Target, a ferredoxin from the Patescibacteria group: MAKSKVITGETVELKIEIDQETCIGCGTCSVIAPDSFELDKNFKSCLKSPIKDNKKTILEAAQSCAVDAIKVIDNRSGKQLWPES

Starting binder, a nanobody (VHH): QVQLVESGGGLVQAGDSLTLSCAASGRTDDLKTLGWFRQHPGKEREFVASILINYGLIYYADSVKGRFTISRDDVKNMVYLQMNSLKPEDTAVYYCAASLIYLAGGREHKFNYWGQGTQVTVSS

Predicted complex (target, then binder):
Amino acid sequence: MAKSKVITGETVELKIEIDQETCIGCGTCSVIAPDSFELDKNFKSCLKSPIKDNKKTILEAAQSCAVDAIKVIDNRSGKQLWPES
Amino acid sequence: QVQLVESGGGLVQAGDSLTLSCAASGRTDDLKTLGWFRQHPGKEREFVASILINYGLIYYADSVKGRFTISRDDVKNMVYLQMNSLKPEDTAVYYCAASLIYLAGGREHKFNYWGQGTQVTVSS
Repeated sequence: MAKSKVITGETVELKIEIDQETCIGCGTCSVIAPDSFELDKNFKSCLKSPIKDNKKTILEAAQSCAVDAIKVIDNRSGKQLWPES
Repeated sequence: QVQLVESGGGLVQAGDSLTLSCAASGRTDDLKTLGWFRQHPGKEREFVASILINYGLIYYADSVKGRFTISRDDVKNMVYLQMNSLKPEDTAVYYCAASLIYLAGGREHKFNYWGQGTQVTVSS
């Protein structure tokens, strides 16, 4: 059975979801937001614990993803900040 | 407002090298990605290469990996495309493009500013 793996994490301001099935392992997110993202042993994006980059940096990392594997949601409003819908 | 101006195109023989230049001017402080696209006759523009400002990460289309090199001169606000081992199928109009977000790869609709293009013709 093929399983979709979604990694989730939060800061005070943000909820972050990573669709690892979609992720292609380019590593750009972990360069832009190195205190929040890393590549796991399968070369897929995952979240550090704790997530330490600020909101702007996390959003930039998500936006950089060529396949939009990273979703960012504002915890206060519930609005999806990225990808834009 | 940002203006992008390409130069360095021309007619070359298969196997030759050529360097394209792109000068960025205007309000360039907000640019985060610089790149090159190309358009073959009768086709849609396709991604060639891009570079992230500040981070320096570089992305290439598979068709040009190992032959083309993108680089940037921070001081001059210039981006370059060194094209080696040119093939007739590299014949296209080459466009410089810039984005206000960091982009891995080349999703054309995410680029905000475009140059007028420079013709590269590679004869066999």

The site combines the target's helical residues Thr28, Val31, Ile32, Glu60, Gln63 and Ser64 with its loop residues Cys65, Ala66, Val67, Asp68 and Trp82. The nanobody meets it through CDR2 and CDR3. Numbering runs sequentially along each chain, with no antibody scheme. All structures and outcomes here are computed predictions, not laboratory measurements.

In the first trial, putting K110R into the binder's CDR3 raises predicted affinity. Lys110 packs against the target's Trp82, and arginine keeps that contact while adding salt bridges to the target's Asp68 and Glu84. Its flat, charged guanidinium group plausibly suits an aromatic ring with acids nearby. This variant becomes the current lead.

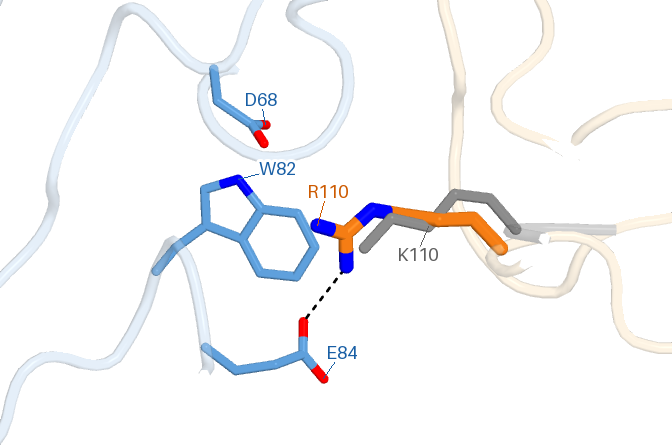
K110R beside the target's Asp68, Trp82 and Glu84, with the old side chain gray, the new one orange and target residues blue. Each close-up shows one of several predicted models, with close polar atoms joined by dashes; only those that persist from model to model count as bonds in the text.

For the I101Y variant, predicted binding is about unchanged. Ile101 in CDR3 rests on the target's Gln63, and the larger tyrosine reaches the target's Trp82 as well. The extra contact brings no evident gain, so isoleucine stays.

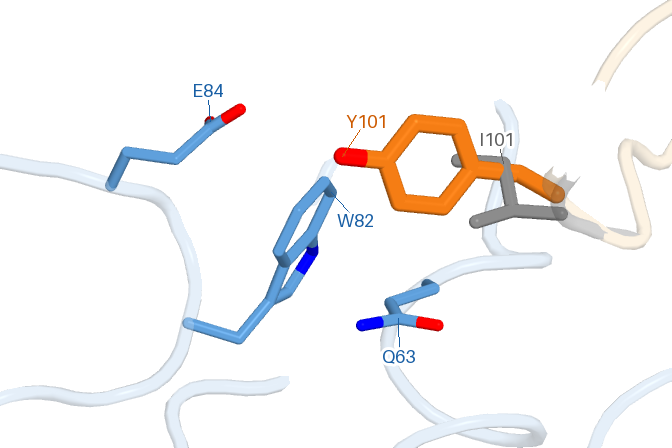
I101Y with the target's Gln63, Trp82 and Glu84.

The next trial combines I58T, L103S, E108I and R110K, which together appear unfavorable to binding in the prediction. Binder positions 58 and 108 have no steady contact before or after, and Ser103, like leucine, only grazes the target. Lys110 gives up the target's Glu84, keeps Asp68 and Trp82, and hydrogen bonds to the backbone of Gln63 and Cys65. The binder's Leu57 also loses the target's Thr28. Undoing the arginine may contribute, but the loss cannot be assigned to one replacement.

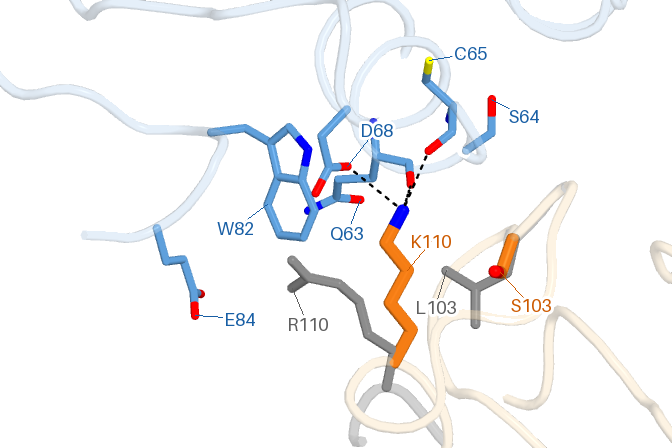
R110K and L103S with the target's Gln63, Ser64, Cys65, Asp68, Trp82 and Glu84.

With A104W, the modelled interaction suffers badly. Ala104 in CDR3 sits against the target's Thr28 and makes a backbone-to-backbone hydrogen bond with the target's Ser64. The tryptophan variant cannot be placed with confidence. Where two backbones approach this closely, there is probably no room for an indole ring.

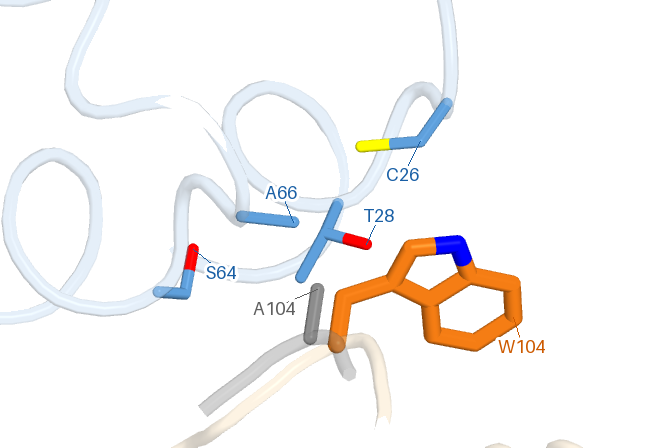
A104W with the target's Cys26, Thr28, Ser64 and Ala66.

As far as predicted binding goes, the set N54G, Y55V, I58K and L103I is strongly detrimental. In the current lead, Tyr55 of CDR2 packs on the target's Ile32, whereas valine packs on the target's Val31. Binder positions 54 and 58 still lack steady contacts, and 103 remains marginal. The binder's Lys32 gains a salt bridge to the target's Glu60, while its Tyr102 loses a backbone hydrogen bond to the target's Ser64. Removing the ring at 55 is a plausible cause, though this trial does not isolate it.

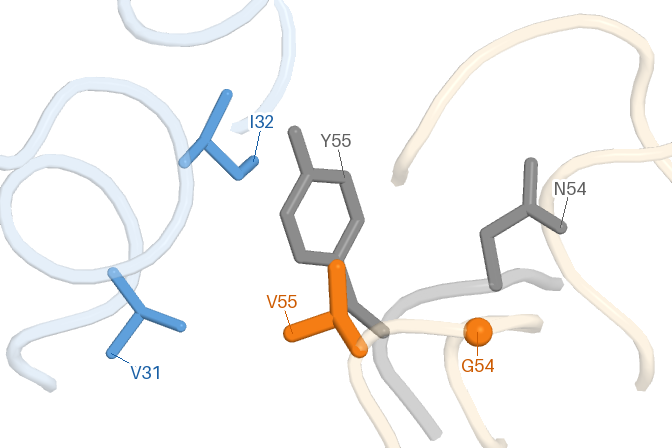
Y55V and N54G with the target's Val31 and Ile32.

Bearing L103Q, the binder is expected to hold the target with much the same strength. Leu103 in CDR3 only brushes the target's Gln63 and Ser64, while glutamine hydrogen bonds to the backbone of the target's Cys65. Elsewhere, the binder's His109 gains a hydrogen bond to the target's Glu84, but its Tyr59 and Ala104 lose their contacts with the target's Thr28. Gains and losses may cancel, and leucine is kept.

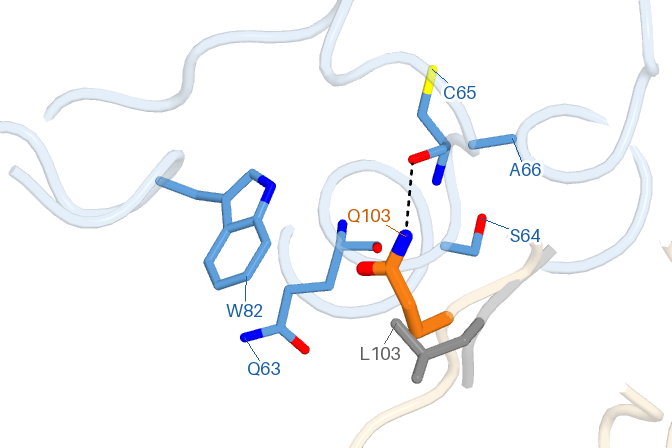
L103Q with the target's Gln63, Ser64, Cys65, Ala66 and Trp82.

When D29S, Y55F, I58K and I101S go in together, predicted affinity rises. Phe55 covers both Val31 and Ile32 of the target, where tyrosine covered only Ile32, and a wholly nonpolar ring should suit that hydrophobic pair. Ser101 largely lets go of the target's Gln63, and binder positions 29 and 58 remain without steady contacts. The binder's Lys32 pairs with the target's Glu60, Arg110 trades its salt bridge to the target's Asp68 for a hydrogen bond to the Gln63 backbone, and Tyr102 loses its backbone bond to the target's Ser64. No single replacement can take the credit, and all four pass into the current lead.

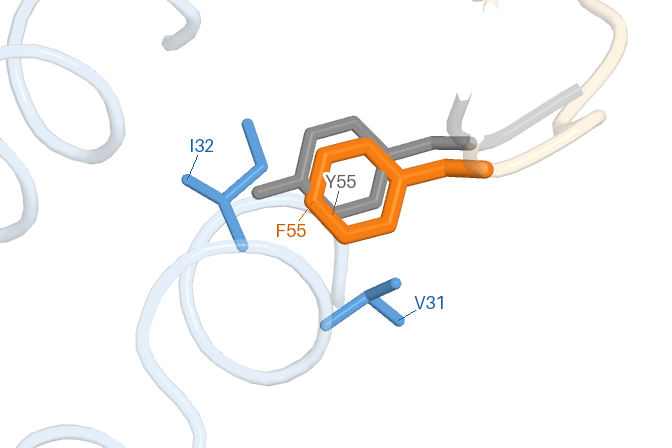
Y55F with the target's Val31 and Ile32.

For the variant with L52E, F55Y, R107K and R110H, computed binding deteriorates sharply. No reliable pose emerges, so only the old contacts are known. The binder's Leu52 lies at the edge of the target's Thr28, and Phe55 covers the hydrophobic pair. Arg107 engages the target's Asp68 and Cys65 backbone, and Arg110 its Trp82 and Gln63 backbone. Losing both guanidinium groups could weaken this polar network, but the other replacements may matter too.

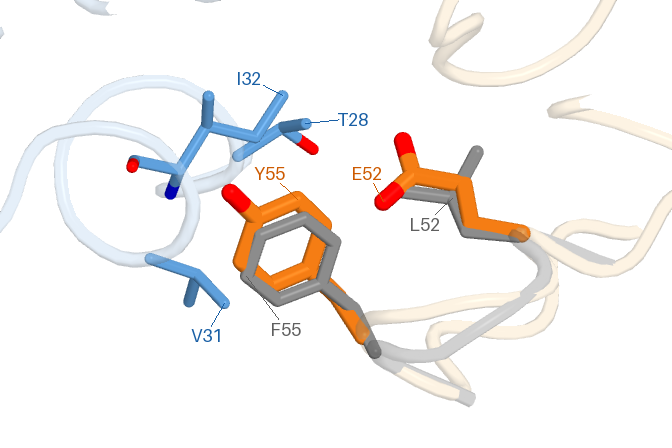
F55Y and L52E, laid onto the earlier design's pose, with the target's Thr28, Val31 and Ile32.

Placed in the current lead, A104M seems highly unfavorable to predicted binding. Alanine's close fit against the target's Thr28 and Ser64 gives way to an uncertain pose. Methionine is flexible and slimmer than tryptophan, so the space here appears too tight even for an adaptable chain.

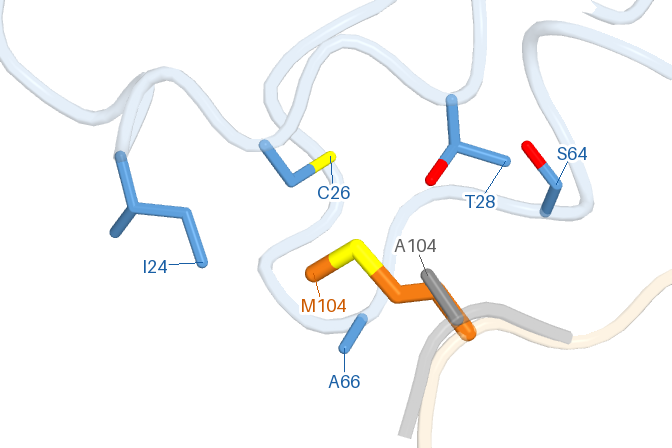
A104M with the target's Ile24, Cys26, Thr28, Ser64 and Ala66.

With K32N, L52P, A104S and R110G, the predicted interaction suffers heavily. The model finds no convincing complex. The replacements remove the charge in CDR1 that pairs with the target's Glu60, put proline into CDR2, add a hydroxyl beside the target's Thr28 and strip the side chain lying on its Trp82. With so much disturbed, the trial cannot tell whether serine alone would fit at 104.

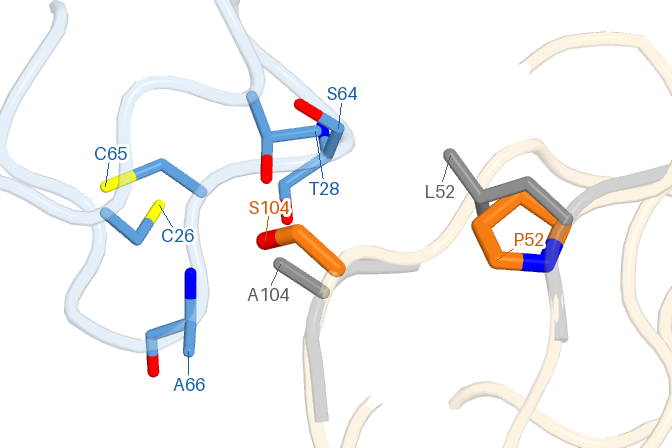
A104S and L52P, laid onto the earlier design's pose, with the target's Cys26, Thr28, Ser64, Cys65 and Ala66.

As far as modelled binding goes, L103F is beneficial. Where leucine only skims the target's Gln63 and Ser64, phenylalanine packs on the target's Ala66. The binder's Tyr102 regains its backbone bond to Ser64, and Arg107 shifts its hydrogen bond from the target's Cys65 backbone to that of Ala66. The ring probably gives CDR3 a firmer seat, outweighing the lost salt bridge between the binder's Lys32 and the target's Glu60. Phe103 joins the current lead.

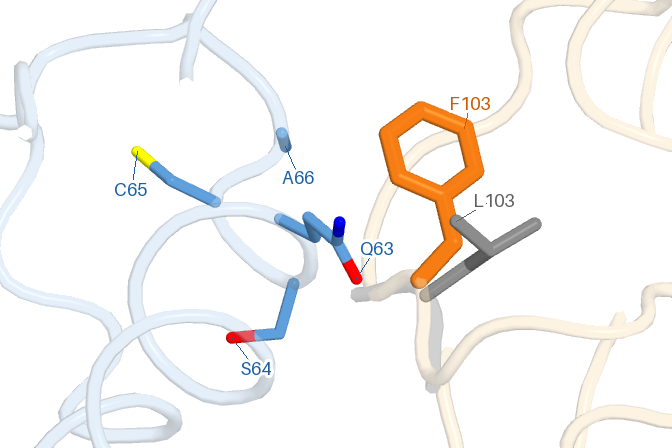
L103F with the target's Gln63, Ser64, Cys65 and Ala66.

Carrying Y102E, the binder is predicted to bind far less strongly. Tyr102 in CDR3 packs on the target's Ile32 and Glu60 while its backbone bonds to Ser64, and the glutamate variant has no dependable pose. The replacement removes a broad packing surface and would bring a negative charge near Glu60, either of which could explain the loss.

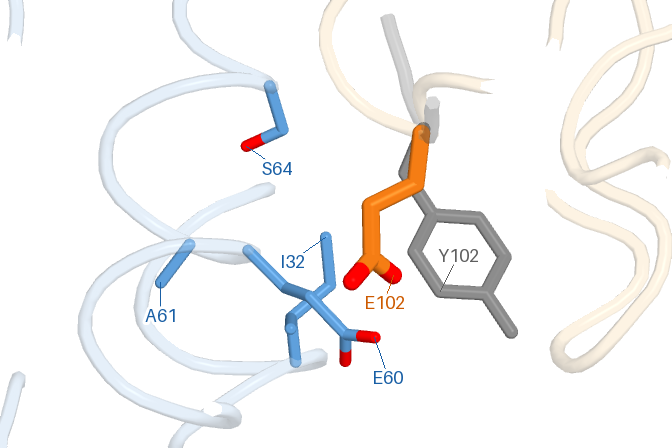
Y102E, laid onto the earlier design's pose, with the target's Ile32, Glu60, Ala61 and Ser64.

When A104F is introduced, predicted affinity falls steeply. As with tryptophan and methionine, the complex becomes uncertain. Added bulk probably prevents the close approach that lets alanine touch the target's Thr28 and pair its backbone with Ser64.

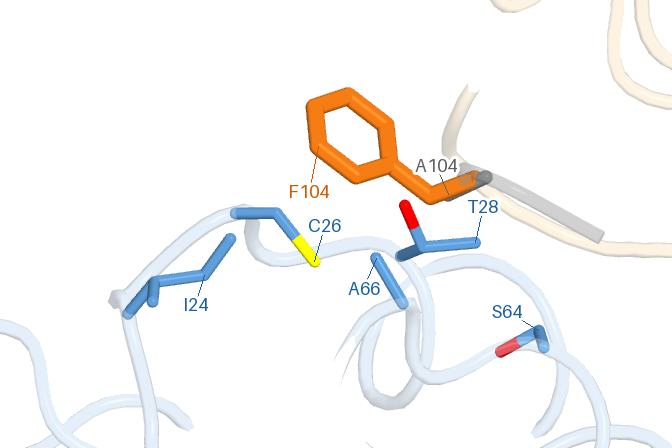
A104F with the target's Ile24, Cys26, Thr28, Ser64 and Ala66.

For the F103V variant, binding probably deteriorates in the model. Valine loses the packing on the target's Ala66 and makes only glancing contact with Ser64, and the binder's Tyr102 loses its backbone bond. The short side chain seems unable to span the distance that the ring covers.

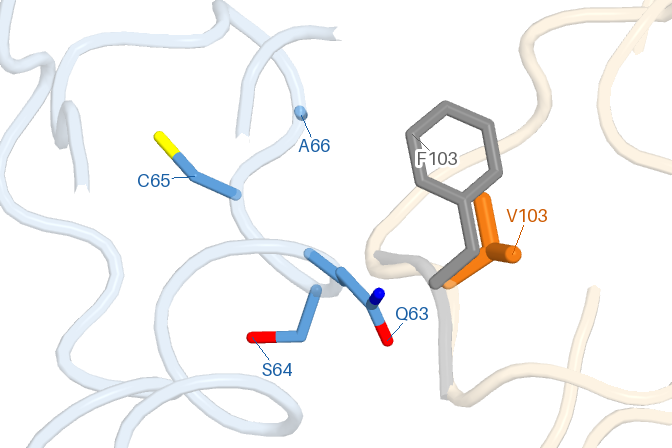
F103V with the target's Gln63, Ser64, Cys65 and Ala66.

F103I likewise appears unfavorable to predicted binding. Isoleucine grazes the target's Gln63 and Ser64 without packing on Ala66, and the Tyr102 backbone bond goes again. The binder's Lys32 recovers its salt bridge to the target's Glu60, without making up the difference. Hydrophobicity alone seems insufficient at 103, where reach and shape also appear to count.

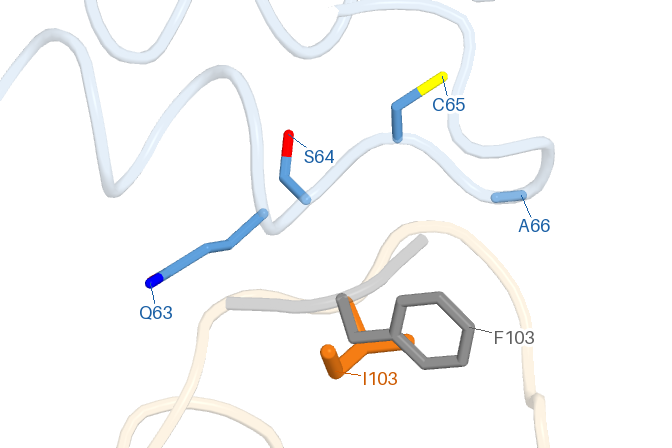
F103I with the target's Gln63, Ser64, Cys65 and Ala66.

The computed interaction between the target and the F55A variant suffers greatly. Phenylalanine covers the target's Val31 and Ile32, while alanine scarcely reaches Val31. A methyl group presumably leaves most of this hydrophobic patch exposed.

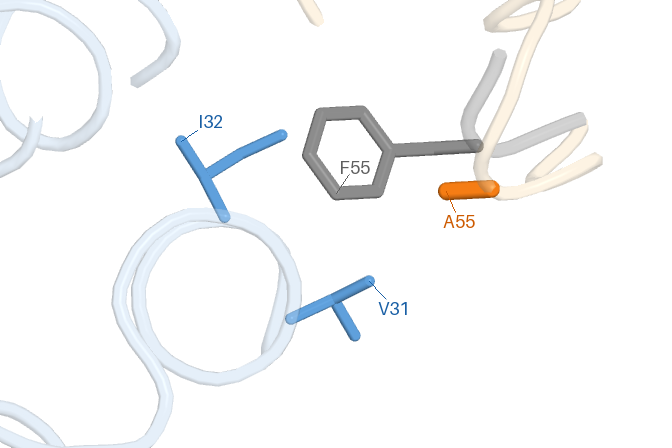
F55A with the target's Val31 and Ile32.

For predicted binding, F55I is severely detrimental. Isoleucine keeps the target's Ile32 but loses Val31, and the salt bridge from the binder's Lys32 to the target's Glu60 returns to no avail. The earlier tyrosine also packed on Ile32 alone in a lead, so the contacts do not fully explain the size of the drop. A broad, flat ring may simply fit better than a branched chain.

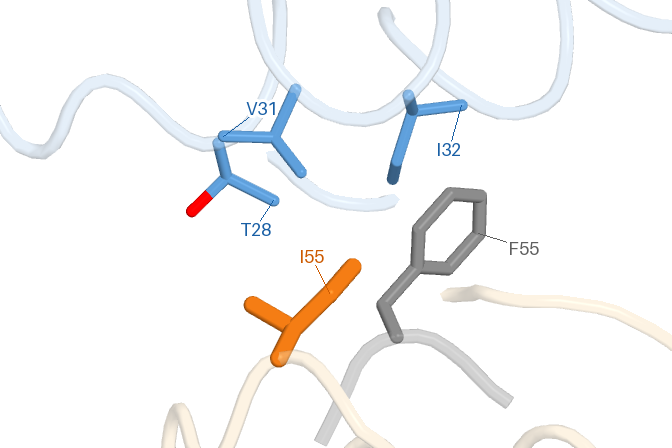
F55I with the target's Thr28, Val31 and Ile32.

Bearing F103P, the binder is expected to bind much more weakly. The ring that packs on the target's Ala66 is gone, and no trustworthy pose remains. Proline also restricts the backbone between the binder's Tyr102 and Ala104, both of which hydrogen bond to the target's Ser64. That may be why it fares worse than valine or isoleucine.

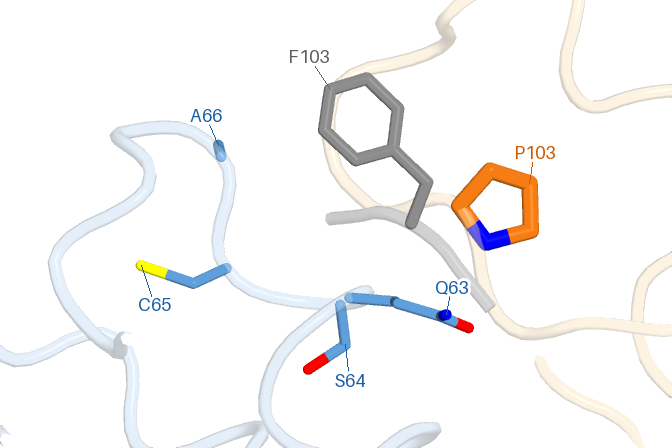
F103P with the target's Gln63, Ser64, Cys65 and Ala66.

When K32Y, Y102R, F103Y and R107H are combined, predicted affinity plunges. The model cannot settle on a pose. The binder's Lys32 is barely in contact with the target's Glu60 in the current lead, but the other positions supply packing on the target's Ile32, Glu60 and Ala66 and the salt bridge to its Asp68. Their separate effects cannot be untangled, and the current lead stands.

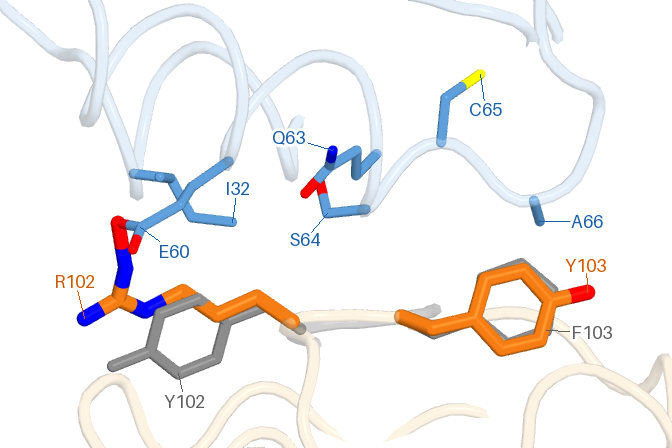
Y102R and F103Y with the target's Ile32, Glu60, Gln63, Ser64, Cys65 and Ala66.

The best design overall carries D29S, Y55F, I58K, I101S, L103F and K110R. Its interface is modelled with confidence, and it is predicted to bind far better than the starting nanobody.

Final sequence: QVQLVESGGGLVQAGDSLTLSCAASGRTSDLKTLGWFRQHPGKEREFVASILINFGLKYYADSVKGRFTISRDDVKNMVYLQMNSLKPEDTAVYYCAASLSYFAGGREHRFNYWGQGTQVTVSS

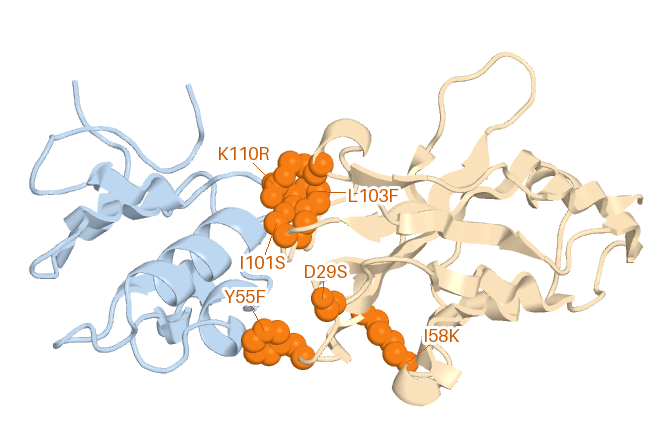
The whole final complex, with the target pale blue, the binder pale orange and side chains that differ from the start as orange spheres.

For this target, the predictions favor aromatic rings around a tightly fitted CDR3 backbone. The binder's Phe55 covers the target's Val31 and Ile32, Tyr102 packs on its Ile32 and Glu60, and Phe103 reaches its Ala66. Binder position 104 is best kept as alanine, against the target's Thr28, with the backbones of 102 and 104 both bonding to the target's Ser64. The binder's Leu57 and Tyr59 complete the contact around Thr28, though neither is varied here.

On the loop side, the predictions favor arginine at binder position 110, lying on the target's Trp82 and bonding to the Gln63 backbone. Arg107 engages the target's Asp68 and Ala66 backbone and looks worth keeping, although it is never replaced alone. Position 101 seems tolerant, and the salt bridge from the binder's Lys32 to the target's Glu60 comes and goes without tracking the outcome. The changes the predictions weigh against are bulk at 104, small or branched aliphatic side chains at 55, glutamate at 102, and valine, isoleucine or especially proline at 103.